# Fitting a minibinder to a Brassica RNase H domain

A phenylalanine sits on a strand of the target, next to a helix, offering a binder both an aromatic ring to lean against and a backbone to pair with. It belongs to an RNase H type-1 domain-containing protein from Brassica, and here a 94-residue minibinder is mutated against it. Every structure and outcome below comes from a model's prediction, and none from an experiment.

Target sequence: MPEETTLCNTDAAWNPSSREAGLGWIFSTHETSTFQGSQFQTHVQSAIAAEALAVRAALTHAIHLGVIKIWLRSDSLGLIRAIASVSKPKNLHGILLDIEALSSSFSFCCFSFTPRESNGLADSVAKASLCNMNPLGPGPRNDSFSALWKFS

Starting binder: MSRISEETVKIVRERAEELLEEYFDDDEAGKYRFLIRPSENNPNRVVLSLPPDGVAIVYFLNTTDEEERQDLYLEMLDFMFEDLEELLEEEDDD

That phenylalanine is F111. The binder's third strand runs alongside it, with backbone hydrogen bonds from V58 to target F111 and from F60 to target C109. The binder's second strand meets the target helix at I83 and A84, and its third helix stretches from target M1 past W71 to P115. Each mutant is made from, and compared with, the best design so far, called the reference.

## L72G

Replacing L72 in the binder's third helix with glycine leaves the prediction essentially unchanged. The leucine rests against target M1, P2 and F108, while glycine makes no lasting contact. This hydrophobic touch seems dispensable, and the starting design remains the reference.

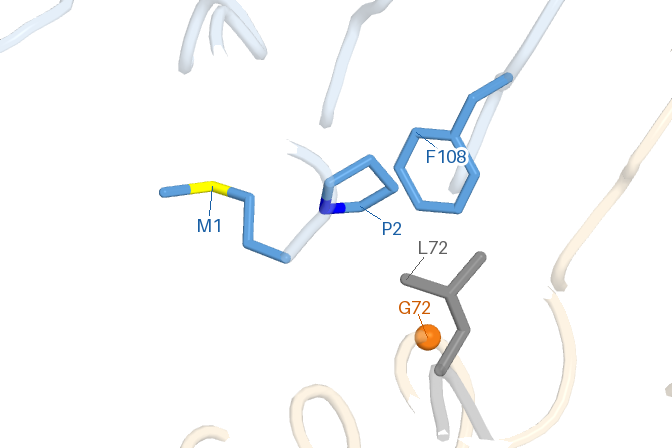
L72G near target M1, P2 and F108, with the old side chain in gray, the new one in orange and target residues in blue. The close-ups each come from a single predicted structure, whose polar contacts are dashed; some don't hold up in repeat predictions, and the text doesn't count them.

## E40P and D83E

The mutant combining E40P, in a loop, with D83E, in the third helix, is a poorer predicted binder. In the reference, E40 has no regular partner and D83 only grazes target F113 and P115. The mutant cannot be placed on the target with confidence, so its contacts offer no explanation and neither mutation can be singled out. Both are dropped.

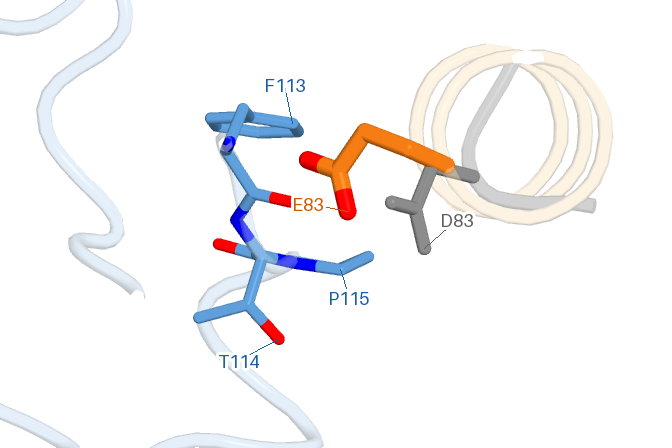
D83E near target F113, T114 and P115, with the mutant laid onto the reference pose.

## R45Q

R45Q, on the second strand, is predicted to destabilize the complex. The arginine lies against target A84 and donates hydrogen bonds to the backbone of I83 and A84, despite the like charge of target K88 nearby. Glutamine gives these up and just brushes target S103.

Farther off, binder M76 replaces L72 against target F108, and binder E75 loses its hydrogen bond to target M1. Backbone carbonyls at the end of a helix suit a long, positive donor, which may be why the shorter, neutral glutamine falls short. Arginine stays.

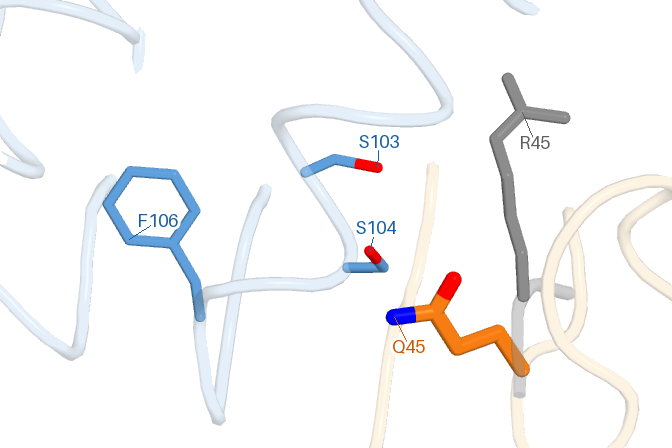
R45Q near target S103, S104 and F106, with the reference binder laid onto the mutant's pose.

## Y59L

On the third strand, Y59L is computed to be highly favorable. Tyrosine and leucine both sit against target F108 and C110, so the contacts alone do not explain the gain. One possibility is that a smaller aliphatic side chain fits this nonpolar patch more easily than a ring with a hydroxyl. This mutant becomes the reference.

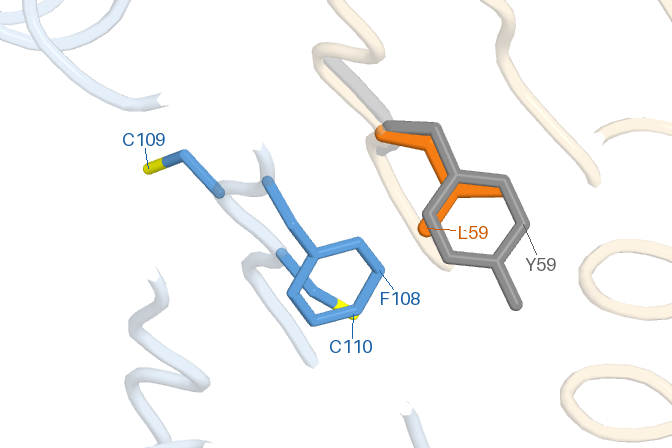
Y59L beside target F108, C109 and C110.

## R45Q and G54E

Pairing R45Q with the third-strand mutation G54E is expected to hurt badly. Glutamine again forfeits the backbone hydrogen bonds to target I83 and A84, this time ending up at the fringe of target E100. Position 54 only skims target L77 and R81 as either residue, so the new glutamate finds no salt bridge.

Binder R37, E40 and I57 pick up contacts with target A84, V86 and C110, respectively, while binder E86 leaves target P115. The drop exceeds that for R45Q alone, but the reference has also changed, so the share due to G54E is uncertain. Neither is kept.

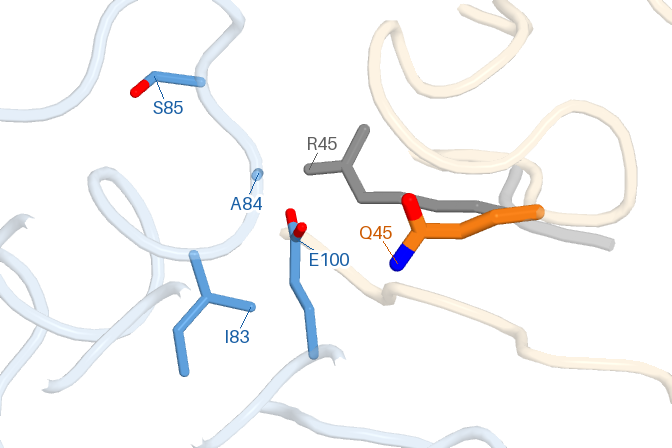
R45Q with target I83, A84, S85 and E100.

## N42D and D83E

Together, the loop mutation N42D and the helix mutation D83E are computed to be unfavorable. In the current reference, binder D83 forms a salt bridge with target R73, and N42 lies at the edge of target E100. Neither replacement holds a contact, and binder E86 slips off target P115.

Glutamate preserves the charge but adds length, which may spoil the salt bridge's geometry. With two mutations present, that is only a guess. The reference stands.

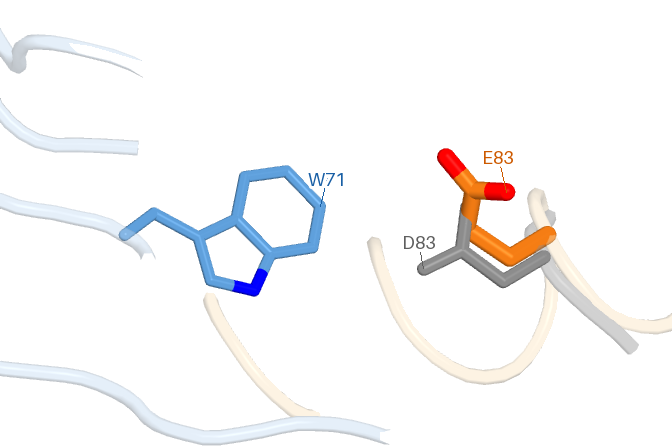
D83E near target W71, with the reference binder laid onto the mutant's pose.

## V58Y and M76I

V58Y on the third strand, with M76I on the third helix, gives a much poorer predicted binder. Valine nestles among target I83, A84 and F111. Tyrosine retains I83, F111 and the backbone hydrogen bond but loses A84, and the neighboring binder F60 comes away from F111.

Isoleucine at 76 engages target W71 and F108, where methionine only grazes M1 and C110. Crowding by the tyrosine is plausible, though this pair cannot establish it. Both mutations are discarded.

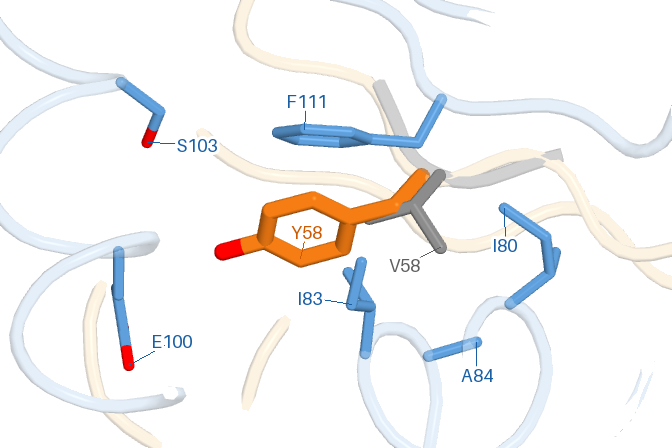
V58Y among target I80, I83, A84, E100, S103 and F111.

## L59I and F60Y

The adjacent strand mutations L59I and F60Y are predicted to stabilize the complex. Isoleucine touches target F108 and C110 more lightly than leucine does. Tyrosine keeps the phenylalanine's contacts with target S103 and F111 and its backbone bond to C109, while trading side-chain contact with E100 for C109. Binder R45 loses its hydrogen bond to target A84.

Beta-branched isoleucine favors strands, and a tyrosine hydroxyl may suit the polar surroundings of target S103. Either could contribute, and both pass into the new reference.

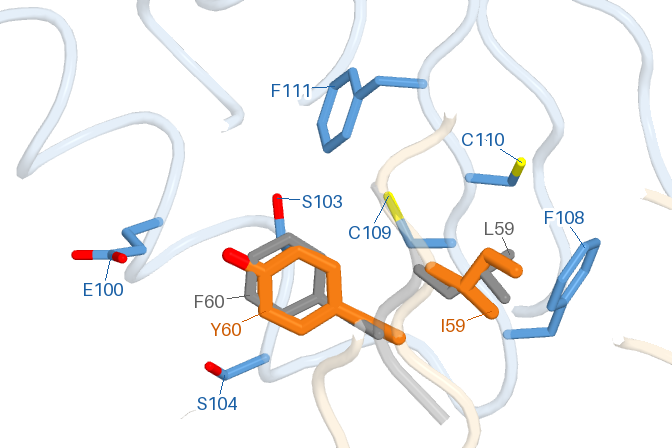
L59I and F60Y with target E100, S103, S104, F108, C109, C110 and F111.

## E86G

E86G, in the third helix, is expected neither to help nor to hurt. The glutamate lies against target P115, and glycine loses that contact. As with L72G, the helix appears able to spare an individual side chain. The reference keeps E86.

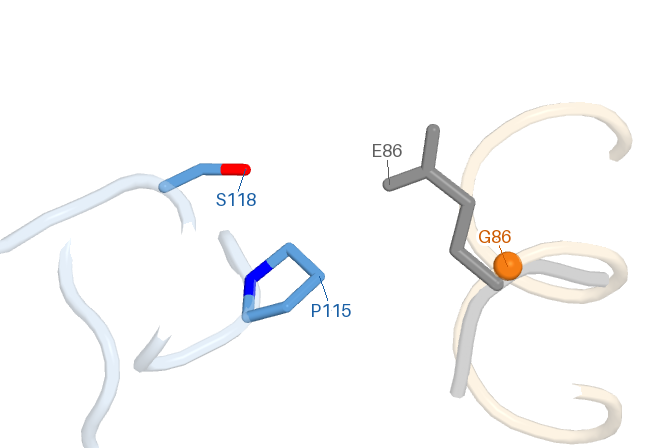
E86G near target P115 and S118.

## R45E

Reversing the second strand's charge with R45E is predicted to destabilize the complex severely. Arginine hydrogen-bonds to the backbone of target I83, close to K88. Glutamate cannot donate that bond, and it ends up near the like-charged target E100.

New contacts from binder R37 to target A84 and from binder E90 to target E117 do not compensate. The likely lesson from both substitutions at 45 is that arginine's reach and hydrogen bonding outweigh any repulsion from K88. R45 is retained.

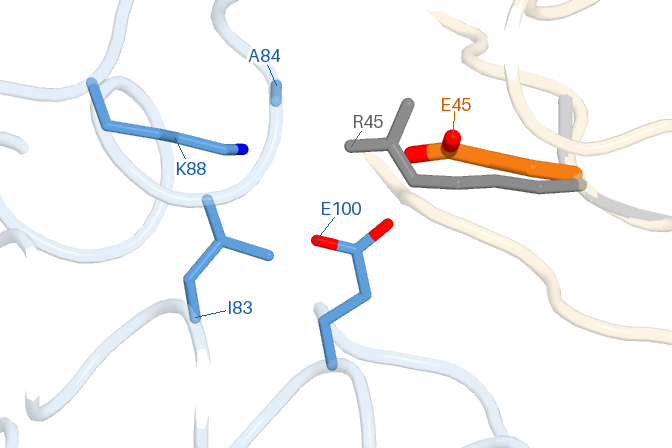
R45E with target I83, A84, K88 and E100.

## V58Y and D83I

The strand mutation V58Y combined with the helix mutation D83I is far inferior by the score. The binder shifts on the target. Tyrosine loses valine's backbone bond and snug fit, keeping only a glancing contact with target F111, while binder R45 and V47 let go of target I83 and A84.

The new isoleucine reaches target W71, whereas the aspartate only skims F113, and binder M76 and F79 move onto target F108. These hydrophobic gains apparently cannot replace the original seating. The reference is unchanged.

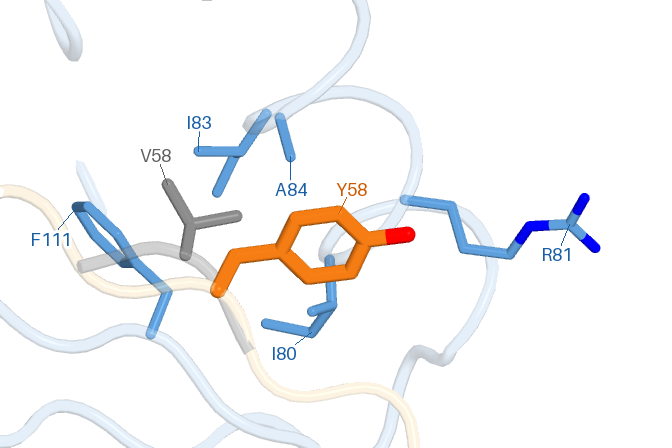
V58Y with target I80, R81, I83, A84 and F111.

## N62K

Just past the third strand, the loop mutation N62K makes no real difference to the prediction. Both residues touch target S107 and pair with its backbone. Lysine adds contact with target F106 and a hydrogen bond to the backbone of S104, and binder R45 regains its bond to target A84. The extra contacts bring no evident benefit, so N62 stays.

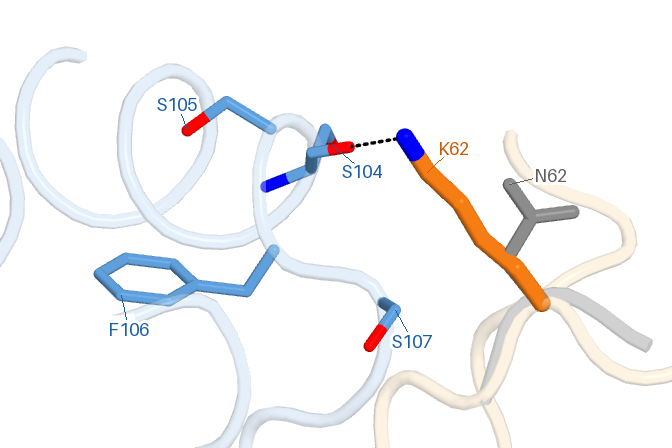
N62K beside target S104, S105, F106 and S107.

## R37K

R37K, on the first strand, is computed to be neutral. Arginine only brushes target A84 and V86, and lysine has no consistent partner, while binder R45 again recovers its bond to A84. A charge-preserving swap at so light a contact probably has little to disturb. It is not carried forward.

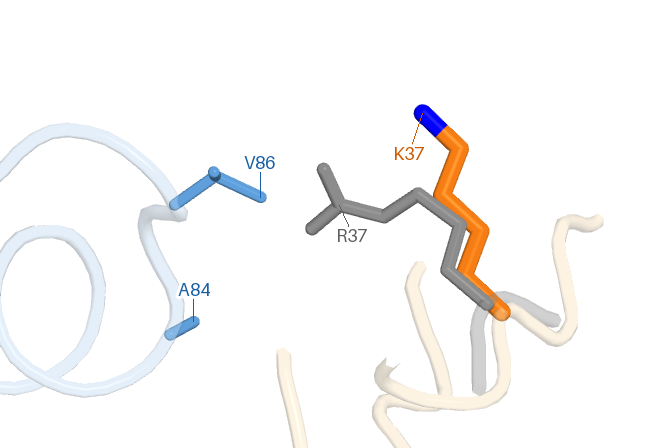
R37K near target A84 and V86.

## V58T and F79I

The combination of V58T on the third strand and F79I on the third helix is expected to help. Threonine keeps valine's contacts with target I83 and F111, including the backbone bond, but releases A84. Isoleucine takes over the phenylalanine's place against target W71.

Around them, binder R37 now hydrogen-bonds to the backbone of target A84 and lies against V86, and binder D53 gains a backbone hydrogen bond to target R81. Threonine has nearly valine's shape and may let this region settle closer, but the credit cannot be divided between the mutations. The pair becomes the reference.

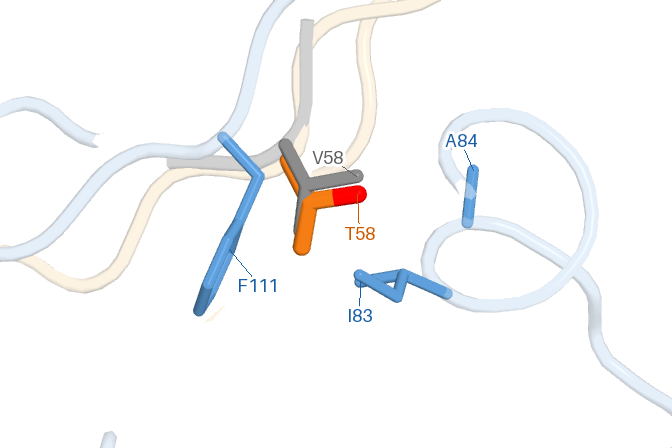
V58T with target I83, A84 and F111.

## T58Y

On its own, the strand mutation T58Y is computed to be strongly unfavorable. Tyrosine keeps threonine's contacts with target I83 and F111 and even adds A84, so the trouble seems to lie with its neighbors. Binder R45 leaves the backbone of target I83 for a salt bridge with E100. Binder R37 loses target V86, and binder N42 loses its hydrogen bond to target S104, which binder Y60 now touches.

All three mutants with Y58 fare much worse, and this one isolates the tyrosine. A large ring probably cannot fit here without disturbing the surrounding interface. T58 stays.

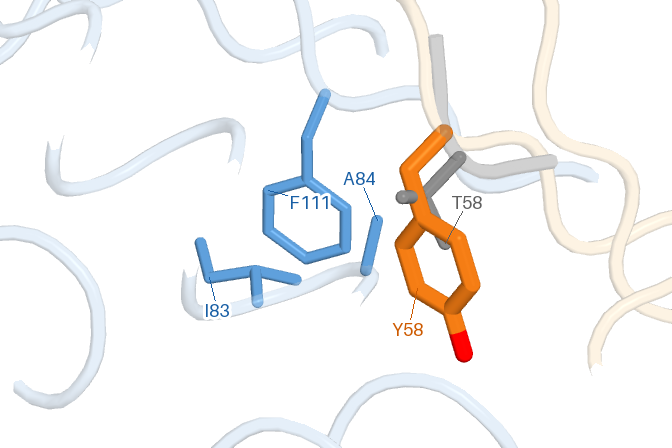
T58Y with target I83, A84 and F111.

## N42D and L61F

With N42D in the loop and L61F on the third strand, the predicted binding is about the same. Aspartate loses the asparagine's hydrogen bond to target S104. Phenylalanine keeps the leucine's contact with target F108 and extends to P2. The effects may cancel, or both may be small, and neither mutation is adopted.

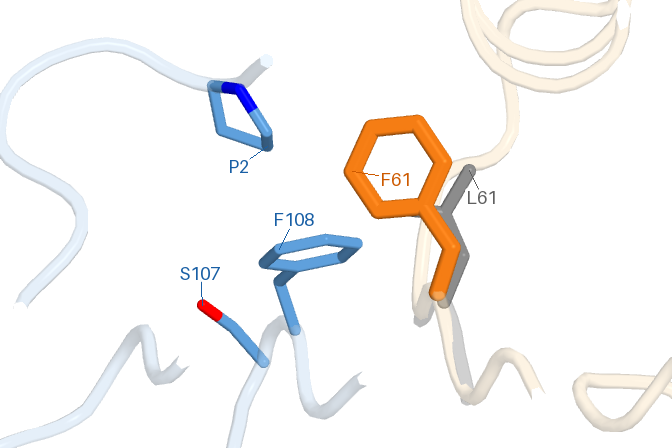
L61F near target P2, S107 and F108.

## The resulting design

The best design carries V58T, Y59I, F60Y and F79I relative to the start. It is a far better predicted binder than the starting design, and its interface is modelled with confidence.

Final binder: MSRISEETVKIVRERAEELLEEYFDDDEAGKYRFLIRPSENNPNRVVLSLPPDGVAITIYLNTTDEEERQDLYLEMLDIMFEDLEELLEEEDDD

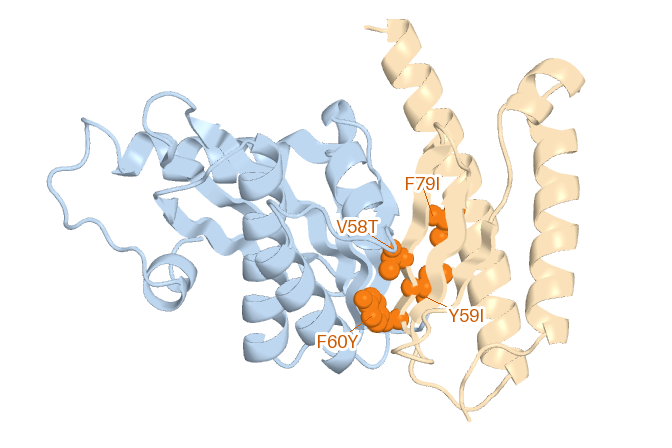
The whole final complex, with the target in pale blue, the binder in pale orange and side chains that differ from the start as orange spheres.

## What this target wants

The predictions favor a binder strand paired with the target's backbone, through binder positions 58, 60 and 62 opposite target F111, C109 and S107. Position 58 suits a compact, beta-branched residue such as threonine or valine between target I83 and F111. Position 59 favors leucine over tyrosine near target F108 and C110, and isoleucine works alongside Y60. The aromatic ring belongs at 60, against target S103 and F111.

Beside that strand, the predictions favor arginine at 45, reaching the backbone of target I83. On the binder's helix, they support a hydrophobic residue at 79 against target W71 and, more tentatively, aspartate at 83 near target R73. Binder positions 37, 62, 72 and 86 tolerate the substitutions tried.

The changes they most clearly discourage are tyrosine at 58 and glutamine or glutamate at 45, even when new contacts appear elsewhere in exchange.